User: The target is ClpS, the adapter protein of the ATP-dependent Clp protease, from Mycobacteriales. Where does this minibinder sit on it?

Target: MGLCNTNLTLSAAQATPEAVEYTEILEAEDRPWVTVVWDDPVNLMHYVTYIFQKLFGYSKAKATELMLQVHNEGKAVVSSGSRDKMEHDVRRLHAAGLWATMQRDD

Starting binder: SFLSAWERHRAELQEAYQRVLGEIQAMVRAGASFEEVRATIDAHIAAEPDPSKRVLYRSILDEKQDEFEERNQ

Modelled complex:
Amino acid sequence: MGLCNTNLTLSAAQATPEAVEYTEILEAEDRPWVTVVWDDPVNLMHYVTYIFQKLFGYSKAKATELMLQVHNEGKAVVSSGSRDKMEHDVRRLHAAGLWATMQRDD
Amino acid sequence: SFLSAWERHRAELQEAYQRVLGEIQAMVRAGASFEEVRATIDAHIAAEPDPSKRVLYRSILDEKQDEFEERNQ
Repeated sequence: MGLCNTNLTLSAAQATPEAVEYTEILEAEDRPWVTVVWDDPVNLMHYVTYIFQKLFGYSKAKATELMLQVHNEGKAVVSSGSRDKMEHDVRRLHAAGLWATMQRDD
Repeated sequence: SFLSAWERHRAELQEAYQRVLGEIQAMVRAGASFEEVRATIDAHIAAEPDPSKRVLYRSILDEKQDEFEERNQ
């Protein structure tokens, strides 16, 4: 958008708004990605709760809720954001021994 | 190959976790104080080059701290 402002302000600005329509579609492609942690038969409930607090800064209550969702429902969304941020979160979860994937939040 | 390497890494983490947790549980059964438990876990952390294993040991410390605090309420 506006960038347009192009009017945006228009005084010294200039960039071309019409080419920008195409650019704004690119920003829609930044829809959140999510990181999904999947249940695993050997997951240790306290450890999983601890990892969620450490990696994502959740309170103990929220981390416990997500751990129980993984345990009882088979998976939980634990993080969302840009593609690059979710790739980083998946790598940290794998390093901690937890199974995780990422996908677009549709 | 990534899945195979990741599965080996996960098994190594699980084995280290169970080994250290078992040691700490035996200490508690023998009457160790929380200070002794914390010192033992801190020694495992200090000697461990693998950051993923250090996180495992910290989670054991967190669990035992909660247990000892619950006893004192």

Advisor: The binder's first helix lies against target residues 94 to 99 and a loop bearing Asp40, Val42 and Leu44. Its third helix faces target His46, Tyr47, Tyr50, Lys54 and Lys60. All structures and shifts in binding here come from computation, not measurement.

User: What does Q18W do in the first helix?

Advisor: Binder Gln18 has no steady contact with ClpS, and predicted stability is essentially unchanged. Tryptophan finds no lasting partner either, so glutamine stays.

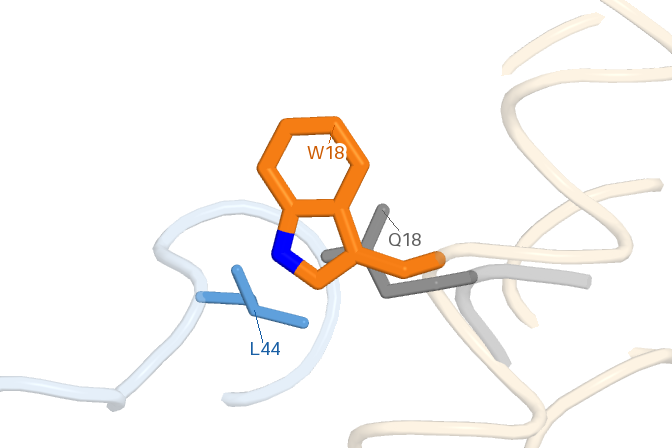
Q18W near target Leu44, with the old side chain gray, the new one orange and target residues blue. Here and below, any dashes link polar atoms that lie close in one sampled model; the description keeps to bonds found in a majority of the models.

User: And D66Y, in the third helix?

Advisor: Binder Asp66 forms a salt bridge with target Lys60. Tyrosine is predicted to destabilize the complex greatly. No reliable pose emerges, though losing the charge pair is a plausible cause.

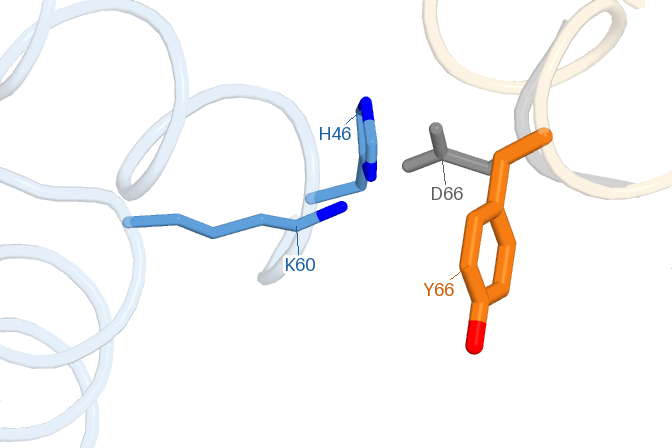
D66Y overlaid on the earlier pose, with target His46 and Lys60.

User: What about S52W?

Advisor: Ser52, on the binder's third helix, hydrogen-bonds to the backbone of target Ala95. The prediction is a large destabilization. The binder cannot be placed confidently; tryptophan probably needs too much room so close to the target backbone.

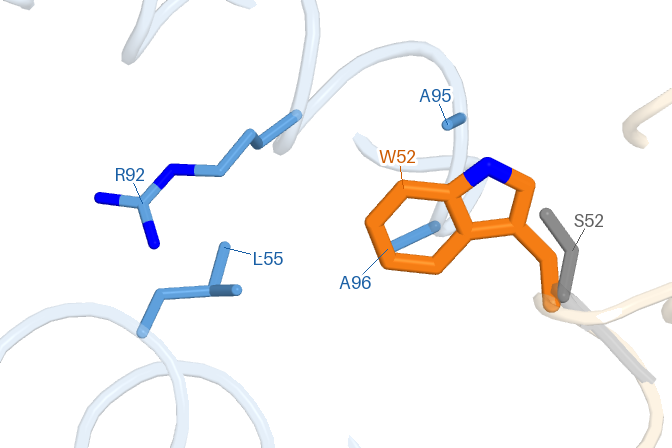
S52W overlaid on the earlier pose, with target Leu55, Arg92, Ala95 and Ala96.

User: How does R58E fare?

Advisor: Arg58, on the same helix, only grazes target Tyr50. The change is predicted to stabilize the complex, giving the best design so far. Glutamate packs against and hydrogen-bonds to Tyr50 and forms a salt bridge with target Lys54, whose charge may have repelled arginine.

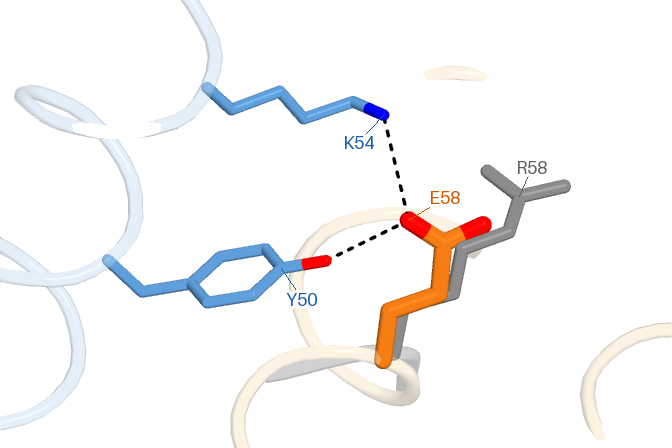
R58E with target Tyr50 and Lys54.

User: Building on that, what does F2D do?

Advisor: Phe2, at the start of the binder's first helix, rests on target His94. Predicted stability holds about level. Aspartate makes no steady contact, suggesting that this packing contributes little here. Phe2 stays.

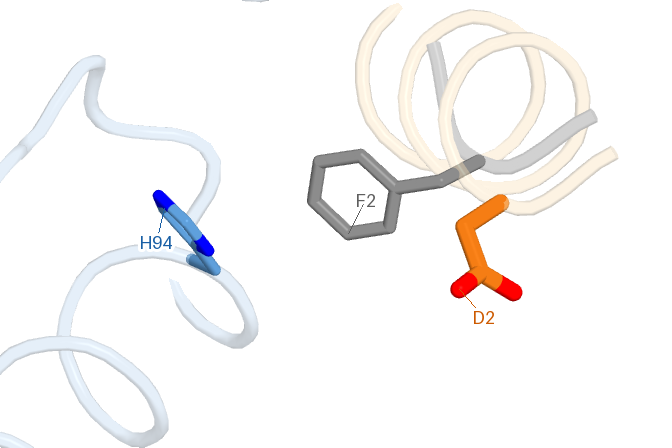
F2D beside target His94.

User: And W6F, one turn along?

Advisor: Binder Trp6 lies against target His94, Gly97, Leu98 and Trp99 and hydrogen-bonds to the His94 backbone. Phenylalanine is predicted to stabilize the complex and is carried forward. It keeps the packing without the hydrogen bond, so the smaller ring may simply fit better.

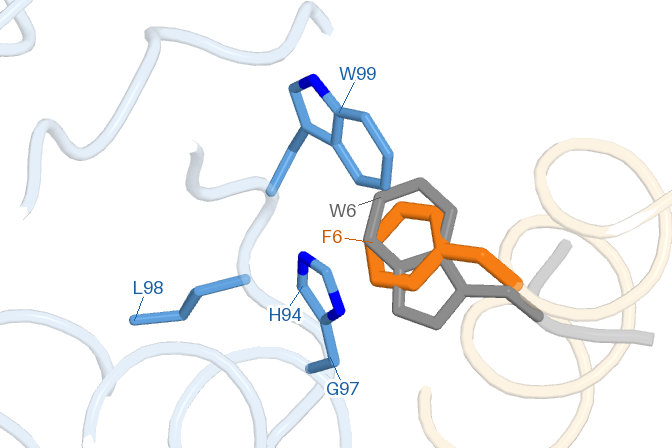
W6F with target His94, Gly97, Leu98 and Trp99.

User: What happens with E58M?

Advisor: Binder Glu58 engages target Tyr50 and Lys54. No appreciable shift is predicted, and glutamate stays. Methionine retains only the Tyr50 packing, so the earlier gain may owe more to packing, or to removing arginine, than to the salt bridge.

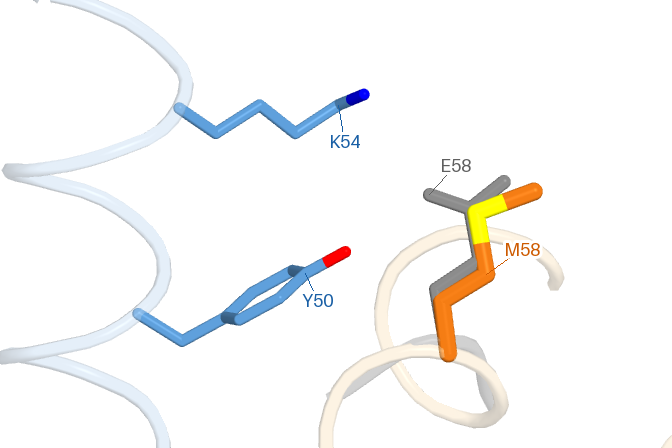
E58M with target Tyr50 and Lys54.

User: What about F6G+L13D?

Advisor: Binder Phe6 covers the patch around target Gly97, and Leu13, on the same helix, touches target Ala96. Together the changes are predicted to destabilize the complex severely, leaving no trustworthy pose. Glycine removes a ring and aspartate puts charge at a nonpolar contact; either could be responsible.

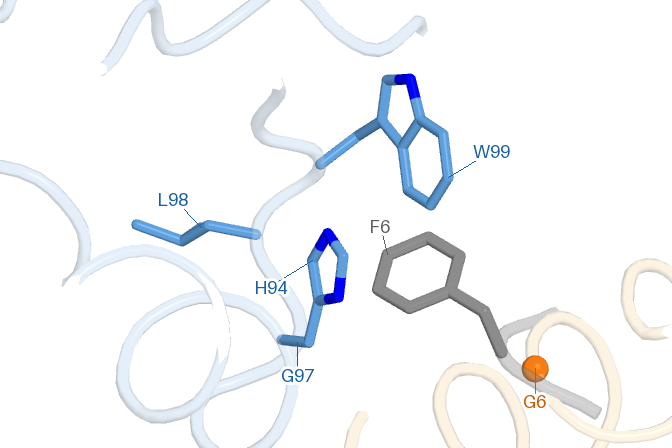
F6G overlaid on the earlier pose, with target His94, Gly97, Leu98 and Trp99.

User: And F6L alone?

Advisor: Binder Phe6 reaches from target His94 to Trp99. Leucine is predicted to destabilize the complex. It touches only His94, and although binder Arg10 gains a hydrogen bond to the backbone of target Gly97, that apparently cannot replace the ring's broad contact.

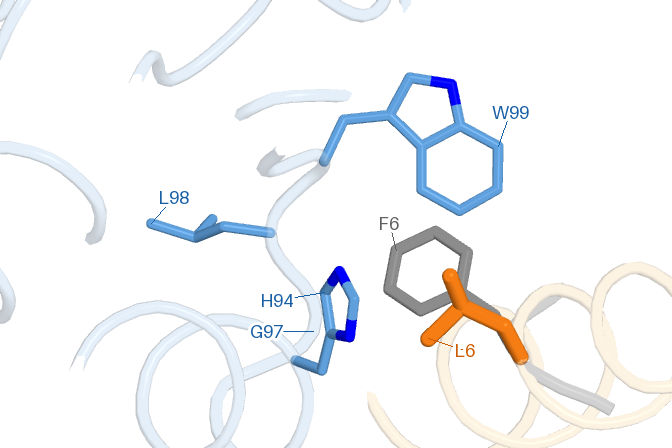
F6L with target His94, Gly97, Leu98 and Trp99.

User: What does H9K do?

Advisor: His9, on the binder's first helix, packs against target Ala95 and hydrogen-bonds to its backbone. A less stable complex is predicted. Lysine merely brushes target His94 and Ala95, its flexible chain probably a poor substitute for a compact ring.

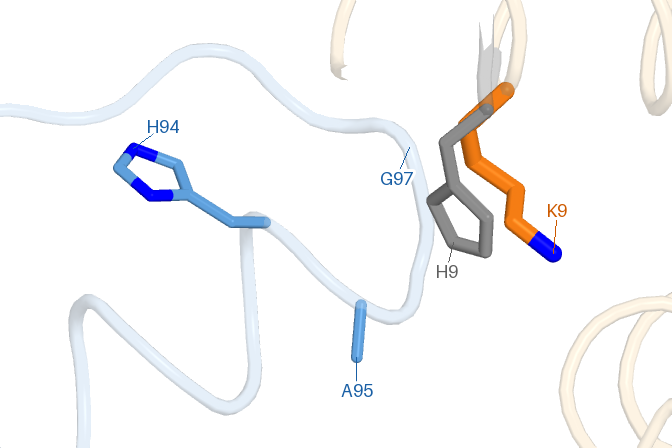
H9K with target His94, Ala95 and Gly97.

User: How about S59L?

Advisor: Ser59, on the binder's third helix, nestles against target Tyr47 and Tyr50. Leucine is predicted to destabilize the complex sharply. Without a dependable pose the cause is uncertain, but crowding seems likely.

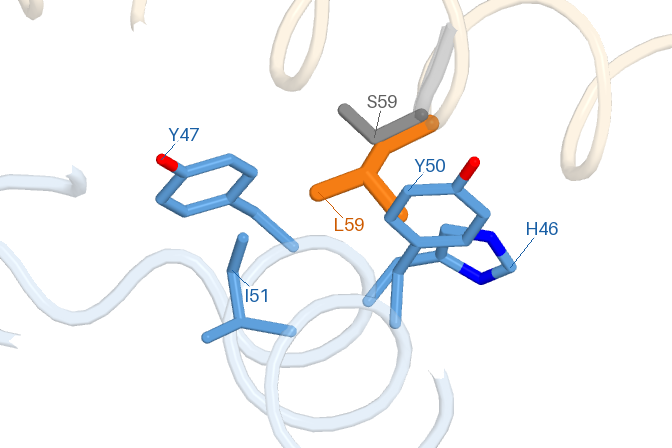
S59L overlaid on the earlier pose, with target His46, Tyr47, Tyr50 and Ile51.

User: And F6Y?

Advisor: Binder Phe6 meets target His94, Gly97, Leu98 and Trp99 through packing alone. Adding a hydroxyl brings a large predicted destabilization. Tyrosine hydrogen-bonds to the backbone of the last three but loses His94. The contacts don't readily explain so large a drop; burying the hydroxyl may be costly.

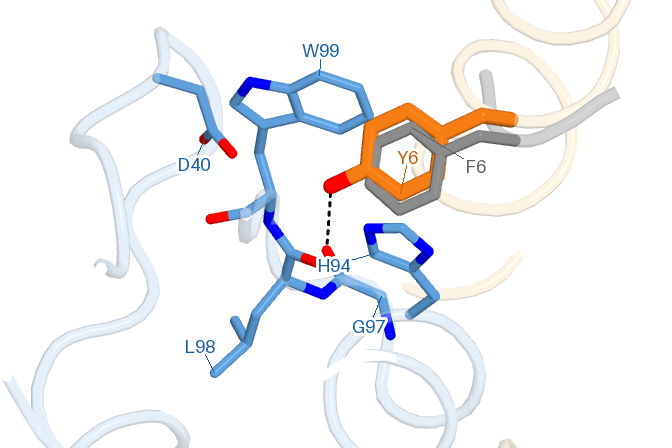
F6Y with target Asp40, His94, Gly97, Leu98 and Trp99.

User: What about F2Y?

Advisor: In the best design so far, binder Phe2 touches target His94 and Trp99. Tyrosine here is predicted to stabilize the complex and is kept. It preserves both contacts and adds a hydrogen bond to His94, the likely source of the gain.

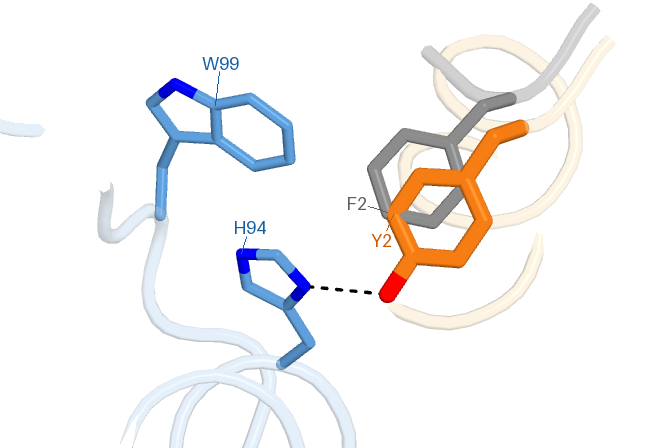
F2Y with target His94 and Trp99.

User: What does S59Q do?

Advisor: Binder Ser59 sits against target Tyr47 and Tyr50. Glutamine is predicted to destabilize the complex greatly, and the pose is unresolved. Since polar glutamine fares like leucine, size looks like the problem.

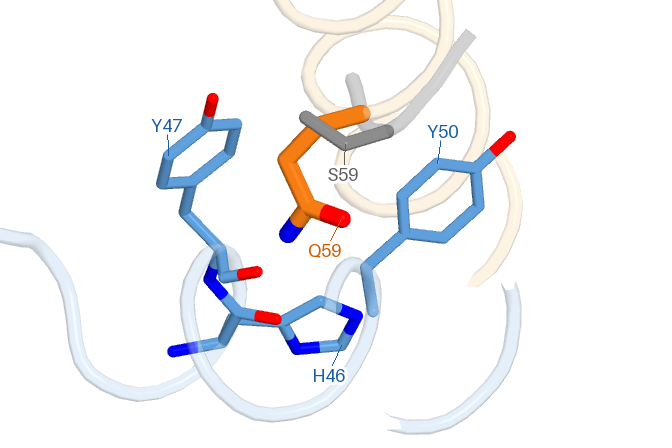
S59Q with target His46, Tyr47 and Tyr50.

User: And S59F+D62H?

Advisor: One turn beyond Ser59 and its tyrosine contacts, binder Asp62 hydrogen-bonds to target His46 and touches target Tyr50. The pair is predicted to be strongly destabilizing. Phe59 contacts His46 and both tyrosines, while His62 keeps only Tyr50. Binder Leu13 and Glu58 lose their packing on target Ala96 and Tyr50, and binder Glu63 loses its backbone hydrogen bond to His46. The bulky ring may lever the binder away, though neither change is isolated.

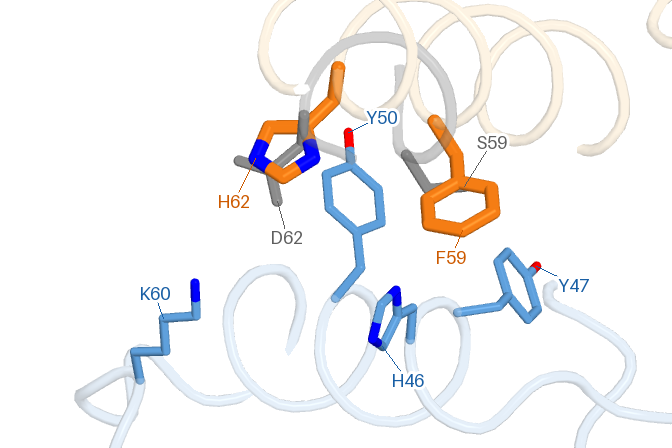
S59F+D62H with target His46, Tyr47, Tyr50 and Lys60.

User: How does Q14F+L56V fare?

Advisor: Binder Gln14, on the first helix, touches target Val42; binder Leu56, on the third, touches target Tyr47. This design is predicted to stabilize the complex, and both changes are carried forward. Phe14 spans target Val42 and Leu44, while Val56 retains Tyr47. Fuller coverage of the nonpolar loop may help, but the credit cannot be divided.

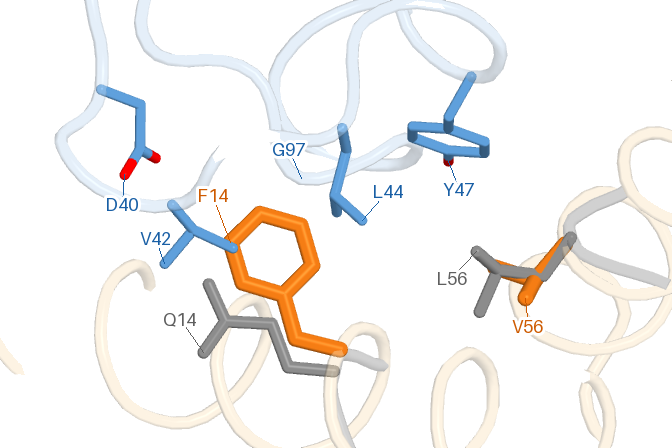
Q14F+L56V with target Val42, Leu44 and Tyr47.

User: What about F6T+R10K?

Advisor: Binder Phe6 occupies the patch around target Gly97. Binder Arg10 packs against Gly97 and target Asp40, forming a salt bridge with the latter. A large destabilization is predicted. Lysine keeps just the bridge, threonine has no steady contact, and binder Tyr2 loses target His94. The missing ring is a likely cause, though lysine may contribute.

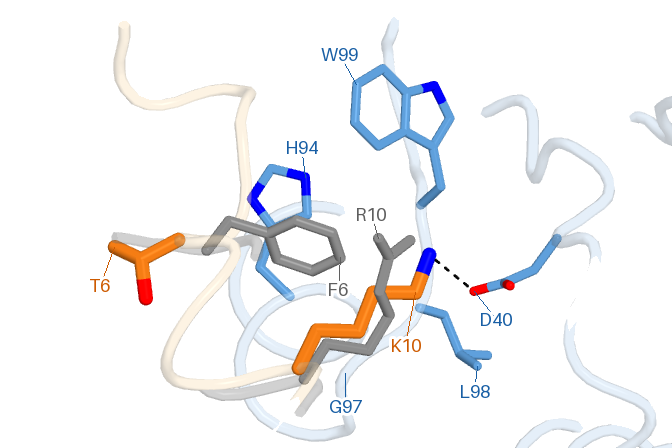
F6T+R10K with target Asp40, His94, Gly97, Leu98 and Trp99.

User: And D62S?

Advisor: Binder Asp62 contacts target His46 and Tyr50. Predicted stability is much the same, so aspartate stays. Serine keeps Tyr50, while the His46 hydrogen bonds from this position and binder Glu63 disappear, suggesting they are dispensable.

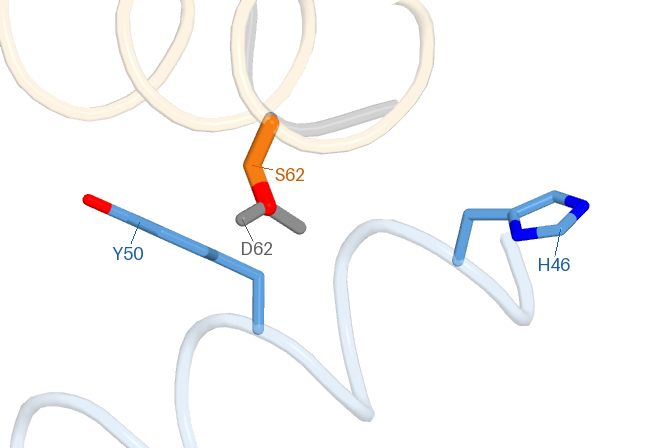
D62S with target His46 and Tyr50.

User: What does L3M do?

Advisor: Leu3, early in the binder's first helix, leans on target Trp99. The change is predicted to be neutral. Methionine, similarly nonpolar, makes the same contact, and leucine stays.

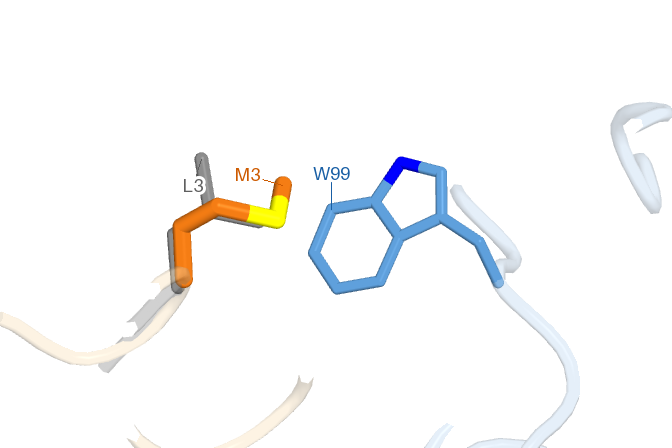
L3M beside target Trp99.

User: Which design is best overall?

Advisor: The one carrying F2Y+W6F+Q14F+L56V+R58E, which has a confidently modelled interface and is predicted to form a far more stable complex than the starting binder.

Its sequence: SYLSAFERHRAELFEAYQRVLGEIQAMVRAGASFEEVRATIDAHIAAEPDPSKRVVYESILDEKQDEFEERNQ

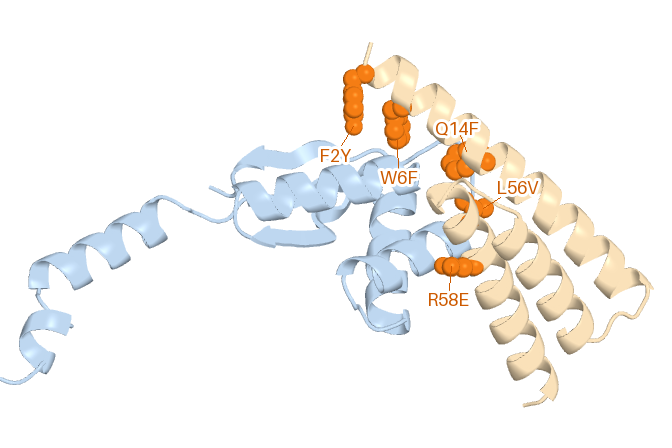
The whole final complex, with the target pale blue, the binder pale orange and side chains that differ from the start as orange spheres.

User: So what does ClpS want from a binder?

Advisor: On the binder's first helix, the predictions favor phenylalanine at position 6, tyrosine at 2 to hydrogen-bond with target His94, and histidine at 9 against target Ala95. They also favor Phe14 over target Val42 and Leu44, assessed only together with binder Val56.

On the third helix, they favor small serines at 52 and 59, glutamate or methionine at 58 against target Tyr50, and aspartate at 66 opposite target Lys60. Binder positions 3, 18 and 62 tolerate the single changes tried.

They argue against bulk at 52 or 59, lysine at 9, tyrosine at 66, and either removing the ring at 6 or adding a hydroxyl to it.